Design review of a minibinder against a Phycisphaerales response regulator

The target was a response regulator transcription factor from a Phycisphaerales bacterium.

Target sequence: MSITHSQRGDSQKMGDQVPSSRIRVVLIDDHQIVSEALGAVLDSTGDIEVVARVSHPDNIVSEIVEHEPDVAICDMEMPGGDPLDRISEALPQSPNTRVIVLTAFPTDMHITRSVQIGLNGFLTKNEPIEAVVDGIRAVHAGHVIYSDEVRERMAPDNHGATHSELKVLTLTPRELSVVRLVALGMTTTQIAESIHRSPKTIDNQISSALTKTRSSNRVELSRWAIREGLVRP

Starting binder sequence: SDFDEEAFMELLYKAMDRLEGVSPDRFRDDEDLQDFLRDQVEDLIEEDDDGRFDAFDFDDDNNEYLTLFLQVLMWLFRYFIRRR

This is the structural model for those sequences.
């Protein structure tokens, strides 16, 4: 459900009567099949125009700065670099650009970083594509949009908050190292020996990671690590 | 395991052509639709025996290429066919 249905409902067509210019969108995804399909849908709307397609993180800054789009749609699964780093670099140079993350595999880390950067939407590719279309319109109108799946991963006090900062669910570098080793099947004693710490320290790191990832036990923590890309299956 | 984007785009257009007469109302939910689309894609690939689609593994529920392809196909089917 999109909240954009009324964005035109309380405003009148003023005496200018010229239809508004189309919403200018940049698509950032390294999969041609996604860019072509989403582009075809967006072009069919009549009010949205795709002005560039970006397939590599190295080109994100230059294309956003060159085109100054109203909205950028950015996937998270791109080889060759972290797209959010590039987006963070581009936004000061195109301050009117709004950004929606659109990904097939949302992770807690991606959601946390998107909120920290102050992005305007986070949707999953599991949503009907109408949600993406409506999301573009809503974000262009100044709203912040999260799919239901993404909202379920967020802290409760962030529902519906515009530019609200989420409580960051981050593991420290030490916690990440320990979680990786847990997911590889190492016991607390083995981890302690491997990184030259006491078993008590490792237990504390595991306990902290369980809390931060909302995992109930080591098995769930391992599954979380695999889902987040910290280890290969 | 190699991803051939041009071949996958060709397959996407073939799938949309095959689905043109299919009513979206016949499906009770997204799982029902996805199962149907998966079968259609498998049939199309079986008709093409030159190995271009070996990256698709229909026995692996976590196959990244097939999952992405079916998601895009569901988008296009629901958007362009259901809205008619």
């Amino acid at each position: 459900m999109s909240i954009t249905h009324s964005q035109r409902g309380d405003s009148q067509k003023m005496g200018d009567q010229v239809p508004s210019s189309r919403i200018r969108v940049v698509l950032i995804d390294d999969h041609q099949i996604v860019s072509e399909a989403l582009g075809a849908v967006l072009d069919s709307t009549g009010d949205i125009e795709v002005v560039a397609r970006v397939s590599h993180p190295d080109n994100i800054v230059s294309e956003i700065v060159e085109h100054e789009p109203d909205v950028a749609i950015c996937d998270m699964e791109m080889p060759g670099g972290d797209p959010l780093d590039r987006i963070s670099e581009a936004l000061p140079q195109s301050p009117n650009t709004r950004v929606i993350v659109l990904t097939a595999f949302p992770t807690d880390m991606h959601i946390t970083r998107s909120v920290q950067i102050g992005l305007n939407g986070f949707l999953t590719k599991n949503e009907p594509i109408e949600a993406v279309v409506d999301g573009i319109r809503a974000v262009h109108a100044g709203h912040v949009i999260y799919s239901d799946e993404v909202r379920e991963r967020m802290a409760p006090d962030n529902h519906g908050a515009t530019h609200s900062e989420l409580k960051v669910l981050t593991l420290t570098p030490r916690e990440l190292s320990v979680v990786r080793l847990v997911a590889l099947g190492m016991t607390t004693t083995q981890i302690a020996e491997s990184i030259h710490r006491s078993p008590k320290t490792i237990d504390n790191q595991i306990s902290s990671a369980l809390t931060k990832t909302r995992s109930s036990n080591r098995v769930e923590l391992s599954r979380w690590a695999i889902r987040e890309g910290l280890v290969r299956p | 395991s190699d991803f051939d984007e041009e071949a996958f785009m060709e397959l996407l257009y073939k799938a949309m052509d095959r689905l043109e007469g299919v009513s979206p109302d016949r499906f009770r939910d997204d799982e029902d639709l996805q199962d149907f689309l998966r079968d259609q894609v498998e049939d199309l690939i079986e008709e093409d025996d030159d190995g271009r689609f070996d990256a698709f593994d229909f026995d692996d529920d976590n196959n990244e290429y097939l999952t992405l392809f079916l998601q895009v196909l569901m988008w296009l089917f629901r958007y362009f066919i259901r809205r008619r």

All structures and binding effects here were computed, and none of the binders was made or tested.

The first mutant carried V72A, in helix 4 of the binder, where valine rested against target I33 and V34. Predicted binding was about the same, so the starting design remained the current lead. Alanine only grazed target I33 and A37, and binder R83 lost its salt bridge to target E130. Neither the full valine nor that bridge seemed essential.

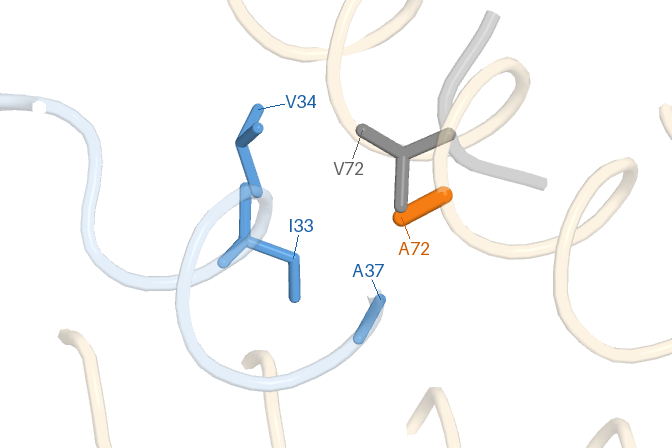
V72A beside target I33, V34 and A37, with the old side chain gray, the new one orange and target residues blue. Here and below, any dashes link polar atoms that lie close in one sampled model; the discussion ignores those that don't recur across predictions.

L76I and F80Y changed two helix 4 residues that touched target A37 and V41, respectively. The pair was predicted to diminish binding and was dropped. The mutant could not be placed reliably on the target. An earlier branch in the side chain or an added hydroxyl may have suited this nonpolar patch poorly.

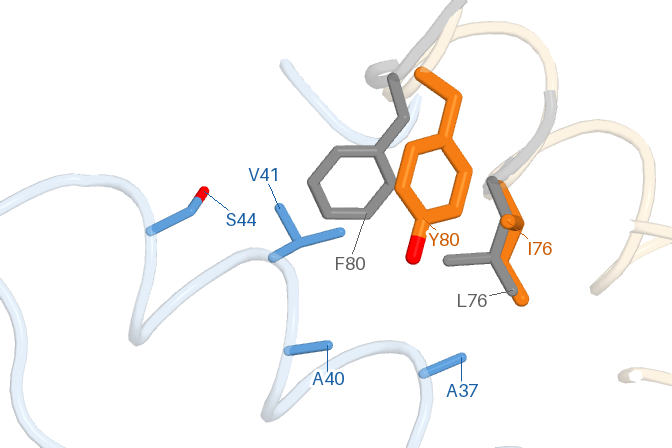
L76I and F80Y laid onto the earlier pose, near target A37, A40, V41 and S44.

Another mutant combined F69M and Y79F in helix 4 with R83H in the loop beyond it. F69 had touched target I33, Y79 had covered target V41, I129 and E130, and R83 had paired with E130. A weaker binder was expected, and its pose was uncertain. Since the salt bridge had already been lost once without cost, the aromatic substitutions were the likelier causes, though neither was isolated.

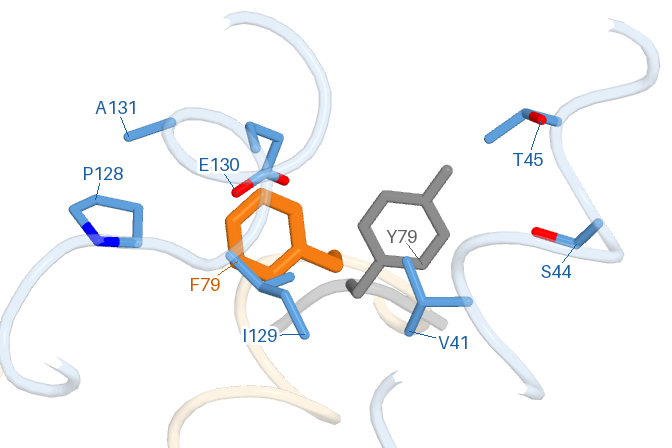
Y79F laid onto the earlier pose, near target V41, S44, I129 and E130.

F8A removed a helix 1 ring that only brushed target I33, while G51P replaced a helix 3 glycine with no lasting target contact. Together they were predicted to boost binding greatly, and this mutant became the current lead. A8 still only brushed I33, and P51 stayed off the interface. Binder E5 gained a hydrogen bond to target H31, while binder R83 lost its salt bridge. These contacts hardly explain so large a gain; a change in how the binder's helices settled is one possibility.

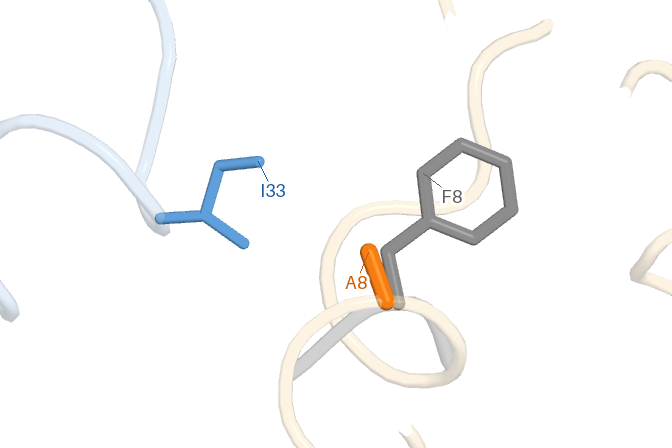
F8A beside target I33.

Next came E5S, V72G and Y79F. In helix 1, E5 had hydrogen-bonded to target H31 and the backbone of Q32; in helix 4, V72 had met target I33 and V34, and Y79 target V41 and I129. This mutant was expected to be a much weaker binder than the current lead. No dependable pose emerged. Serine may have been too short to make the glutamate's bonds, and glycine may have loosened helix 4.

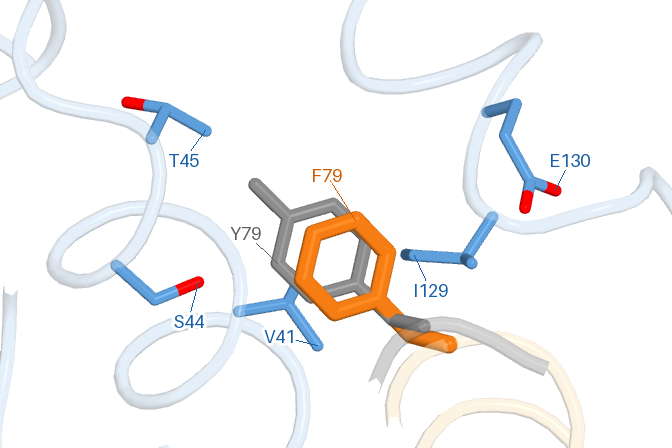
Y79F among target V41, S44, T45, I129 and E130.

E5V changed the same hydrogen-bonding glutamate, together with L68M and Q71R in helix 4. L68 had nestled against target H31, I33 and V34, and Q71 against target K125 and N126. The substitutions were predicted to diminish binding sharply. V5 touched target Q32 and E36 without hydrogen bonds, M68 no longer met I33, and R71 held no steady contact. The missing bonds probably mattered, and target K125 may have repelled the arginine.

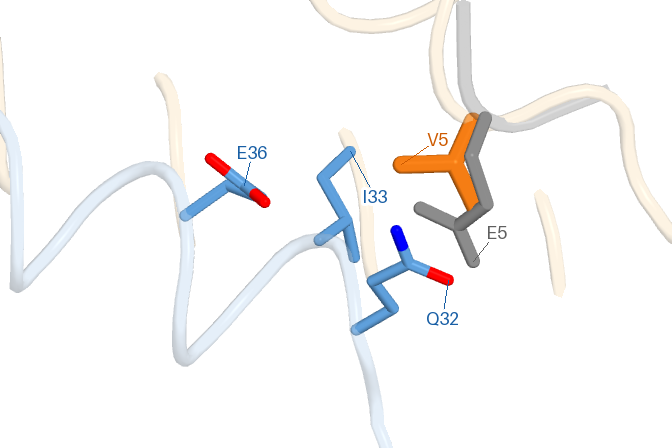
E5V near target Q32, I33 and E36, with the old binder laid onto the new pose.

L68A and Q71L altered the binder's leucine beside target H31, I33 and V34 and its glutamine beside target K125 and N126. Far weaker binding was expected. With the pose unresolved, this mutant alone could not show whether the smaller side chain or the lost amide was responsible.

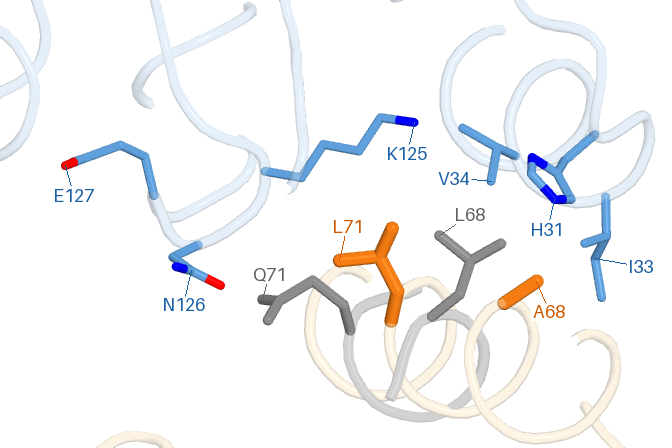
L68A and Q71L with target H31, I33, V34, K125 and N126.

D48N neutralized a binder loop residue that had no persistent contact with the target. It was predicted to leave binding essentially unchanged and was not kept. The asparagine also stayed clear of the target, suggesting that this charge mattered little.

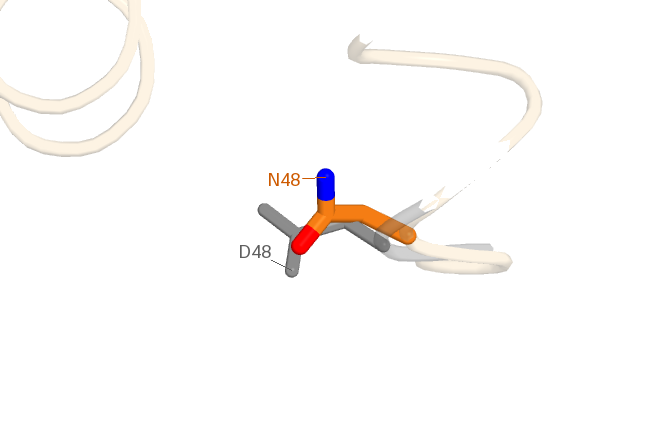
D48N, with no target residue close enough to be drawn.

V72A, W75F and F80L each shrank a side chain along helix 4. W75 had lain against target K125 and I129 and hydrogen-bonded to the backbone of K125 and E127. V72 had touched target I33 and V34, and F80 target A40, V41 and S44. The result was expected to be a far weaker binder, and it had no trustworthy pose. Because V72A had been tolerated in the starting design, suspicion fell on the other two. Phenylalanine, in particular, lacks the ring NH through which tryptophan donates a hydrogen bond.

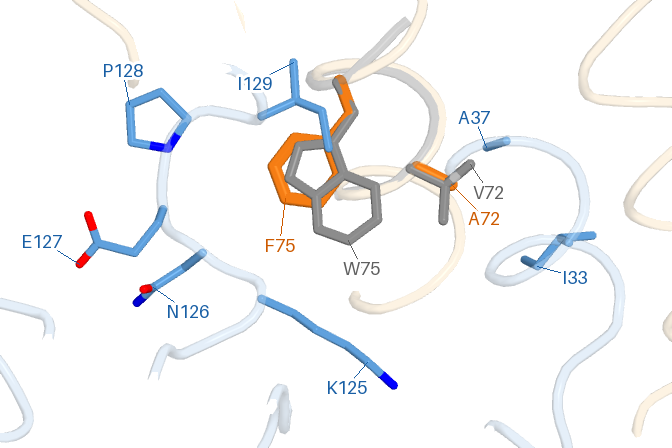
W75F and V72A laid onto the earlier pose, near target I33, A37, K125, E127 and I129.

L68A was then made alone, trimming the side chain that met target H31, I33 and V34. It was predicted to diminish binding severely. Alanine kept only a glancing contact with H31, binder E5 lost its hold on that histidine, and binder M9 parted from target Q32. The leucine apparently filled a hydrophobic site and helped seat helix 1. Its removal could account for the earlier result with Q71L.

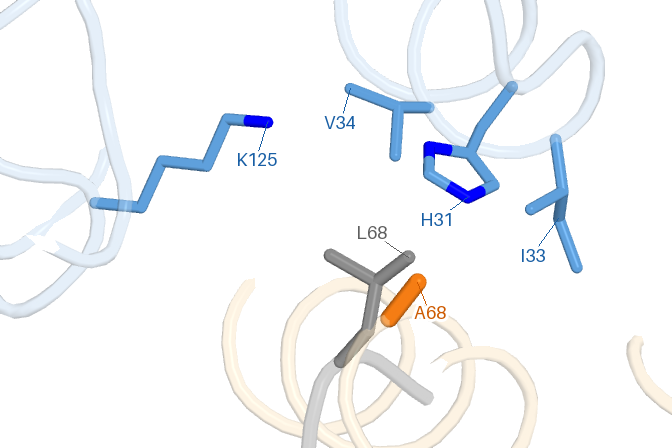
L68A beside target H31, I33, V34 and K125.

Q71E and L76M changed the helix 4 residues facing target K125 and N126 and target A37, respectively. A much weaker binder was expected. M76 still touched A37, but E71 scarcely reached K125 and formed no salt bridge, and binder E5 lost its bond to target H31. A charge may have been costly to bury at position 71, even near a lysine, although methionine could have shared the blame.

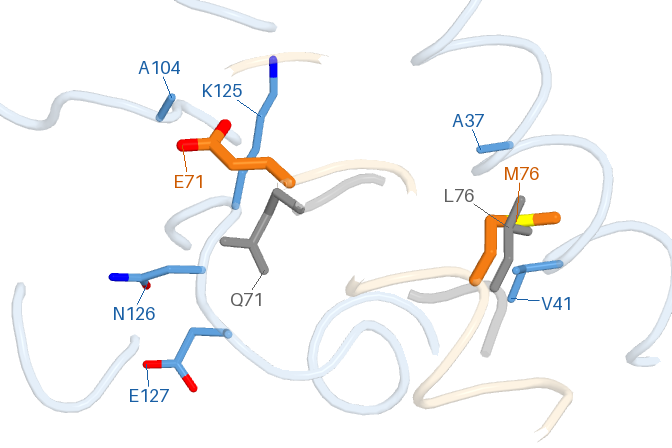
Q71E and L76M with target A37, V41, K125 and N126.

Q71L, at that same site beside target K125 and N126, was combined with N62D in a loop and R82G in helix 4, where neither old residue had steadily touched the target. This mutant was expected to be a stronger binder and became the current lead. L71 kept both neighbors, while D62 and G82 remained off the interface. New contacts joined binder T67 to target F105, binder L68 to target K125 and binder W75 to target L102, although the bond from binder E5 to target H31 disappeared. Leucine plausibly suited the nonpolar stem of the lysine, but its effect could not be separated from those of its companions.

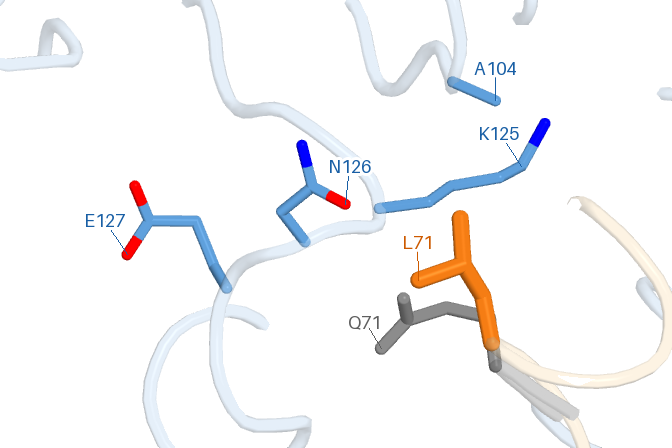
Q71L beside target A104, K125, N126 and E127.

In helix 4, E64T and F69N replaced residues lying against target F105 and I33, respectively. They were predicted to diminish binding greatly, and the mutant found no convincing position on the target. A polar asparagine was probably a poor partner for I33, though the shorter side chain at position 64 may also have contributed.

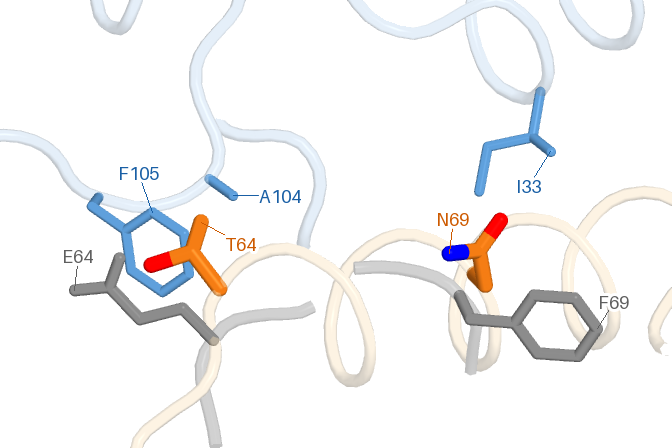
F69N and E64T laid onto the earlier pose, near target I33, A104 and F105.

E5S and Y79R were tried with the reversion L71Q. E5 had bonded to the backbone of target Q32, and L71 had touched target K125 and N126. Y79 had covered target V41, I129 and E130 while hydrogen-bonding to S44. This mutant was expected to be a weaker binder. R79 kept the S44 bond and made a salt bridge to E130 but left I129, Q71 bonded to the K125 backbone, and S5 lost its backbone bond. Binder W75 also parted from target L102. The new polar contacts apparently did not repay what was lost.

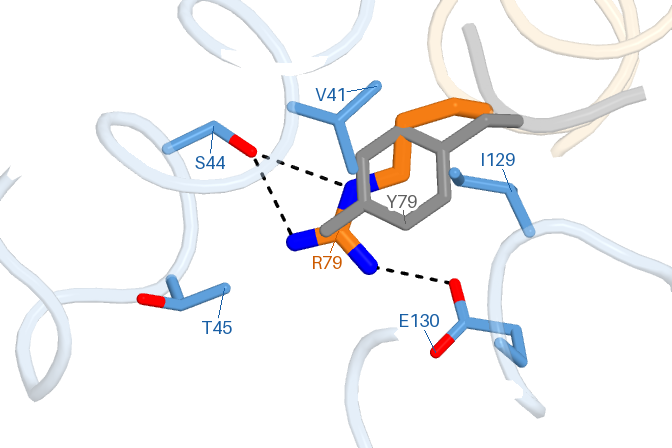
Y79R among target V41, S44, T45, I129 and E130.

E5L alone replaced the glutamate that touched target H31 and Q32 and bonded to the Q32 backbone. A large drop in binding was predicted. Leucine lay against target Q32, I33 and E36, but the hydrogen bond was gone, as were the contacts of binder M9 with Q32 and of binder E64 and T67 with target F105. This suggested that position 5 needed a hydrogen-bond acceptor with enough reach, which nonpolar contact could not replace.

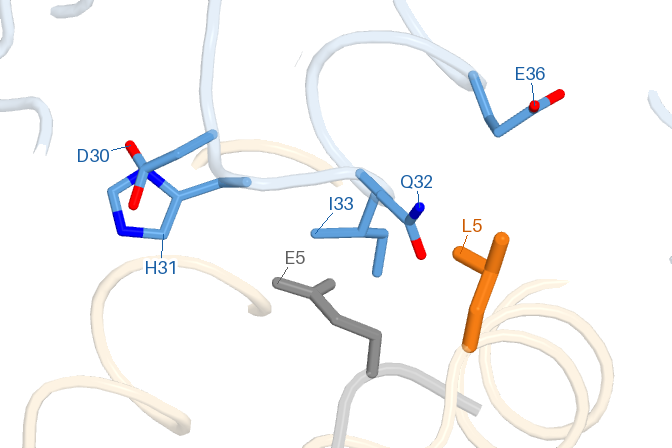
E5L near target H31, Q32, I33 and E36.

A further mutant joined L12V in helix 1 with L71E and Y79R. L12 had only skimmed target I33, whereas L71 had met target K125 and N126, and Y79 target V41, S44, I129 and E130. The combination was predicted to diminish binding steeply. No reliable pose was available to explain this, but exchanging two packing residues for charged ones was a plausible cause.

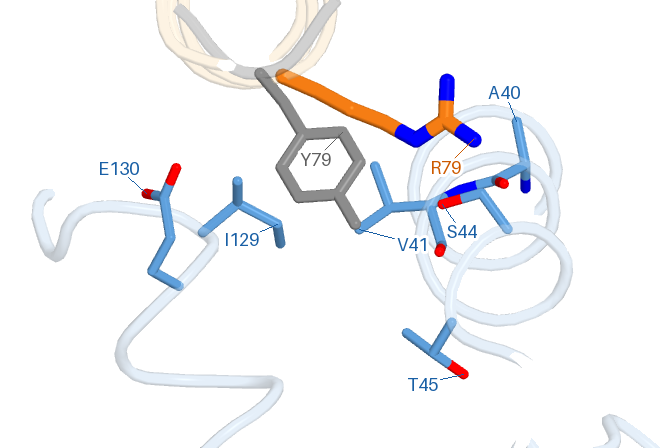
Y79R laid onto the earlier pose, near target V41, S44, I129 and E130.

L76Y was paired with Y79R, changing the binder's leucine against target A37 and its tyrosine across target V41, I129 and E130. This mutant was expected to be a far weaker binder, and its placement was uncertain. Tyrosine may have been too bulky opposite A37. Every mutant with arginine at position 79 had fared worse, though always with other substitutions present.

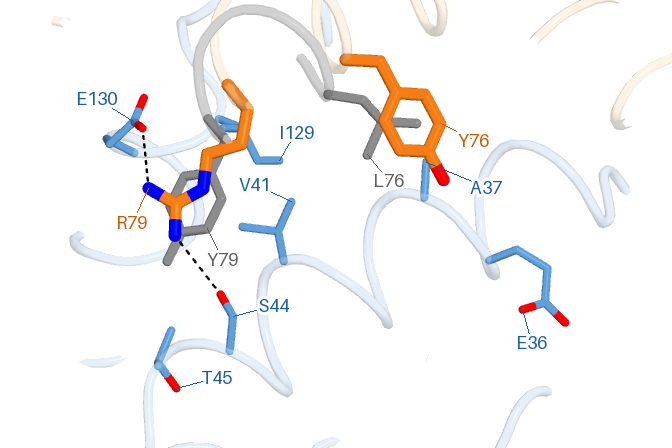
Y79R and L76Y with target A37, V41, S44, I129 and E130.

M9I replaced the helix 1 methionine lying across target Q32, I33 and E36. It was predicted to boost binding, and this mutant became the current lead. Isoleucine kept the same partners. Binder E5 gained a hydrogen bond to the backbone of target I33, and binder Y13 gained one to target E36, while the contacts of E5 with target H31 and of binder E64 and T67 with target F105 were lost. The shorter, stiffer side chain may have let helix 1 sit more favorably.

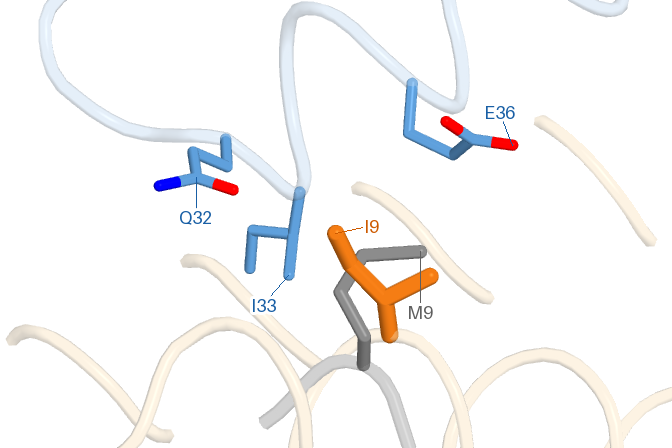
M9I beside target Q32, I33 and E36.

That mutant was the best design overall, carrying F8A, M9I, G51P, N62D, Q71L and R82G. It was expected to be a far stronger binder than the starting design, and its interface was modelled with confidence.

Final binder sequence: SDFDEEAAIELLYKAMDRLEGVSPDRFRDDEDLQDFLRDQVEDLIEEDDDPRFDAFDFDDDDNEYLTLFLLVLMWLFRYFIGRR

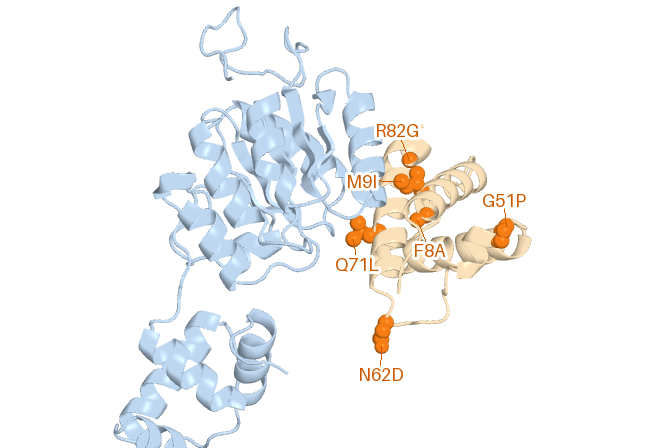
The final complex, with the target pale blue, the binder pale orange and side chains that differ from the start as orange spheres.

The predictions favored a largely hydrophobic face on binder helix 4. The clearest requirement was L68 against target H31, I33 and V34, flanked by binder Y65, F69 and V72, the last of which tolerated alanine. Binder L71 lay on target K125, and binder W75 combined packing on target L38, K125 and I129 with hydrogen bonds to the target backbone. Binder L76 faced target A37, and the rings of binder Y79 and F80 covered the patch around target V41. Most of these preferences rested on combined substitutions and remained tentative.

On helix 1, the predictions favored glutamate at position 5, bonding to the backbone of target Q32 and I33, and isoleucine at position 9, with binder Y13 reaching target E36. F8A and G51P were favored as a pair, for reasons the contacts left unclear. The predictions argued most directly against a nonpolar residue at position 5 and alanine at 68. Less directly, they argued against charges at 71 or 79, and against replacing L76 or the aromatic residues at 69, 75, 79 and 80.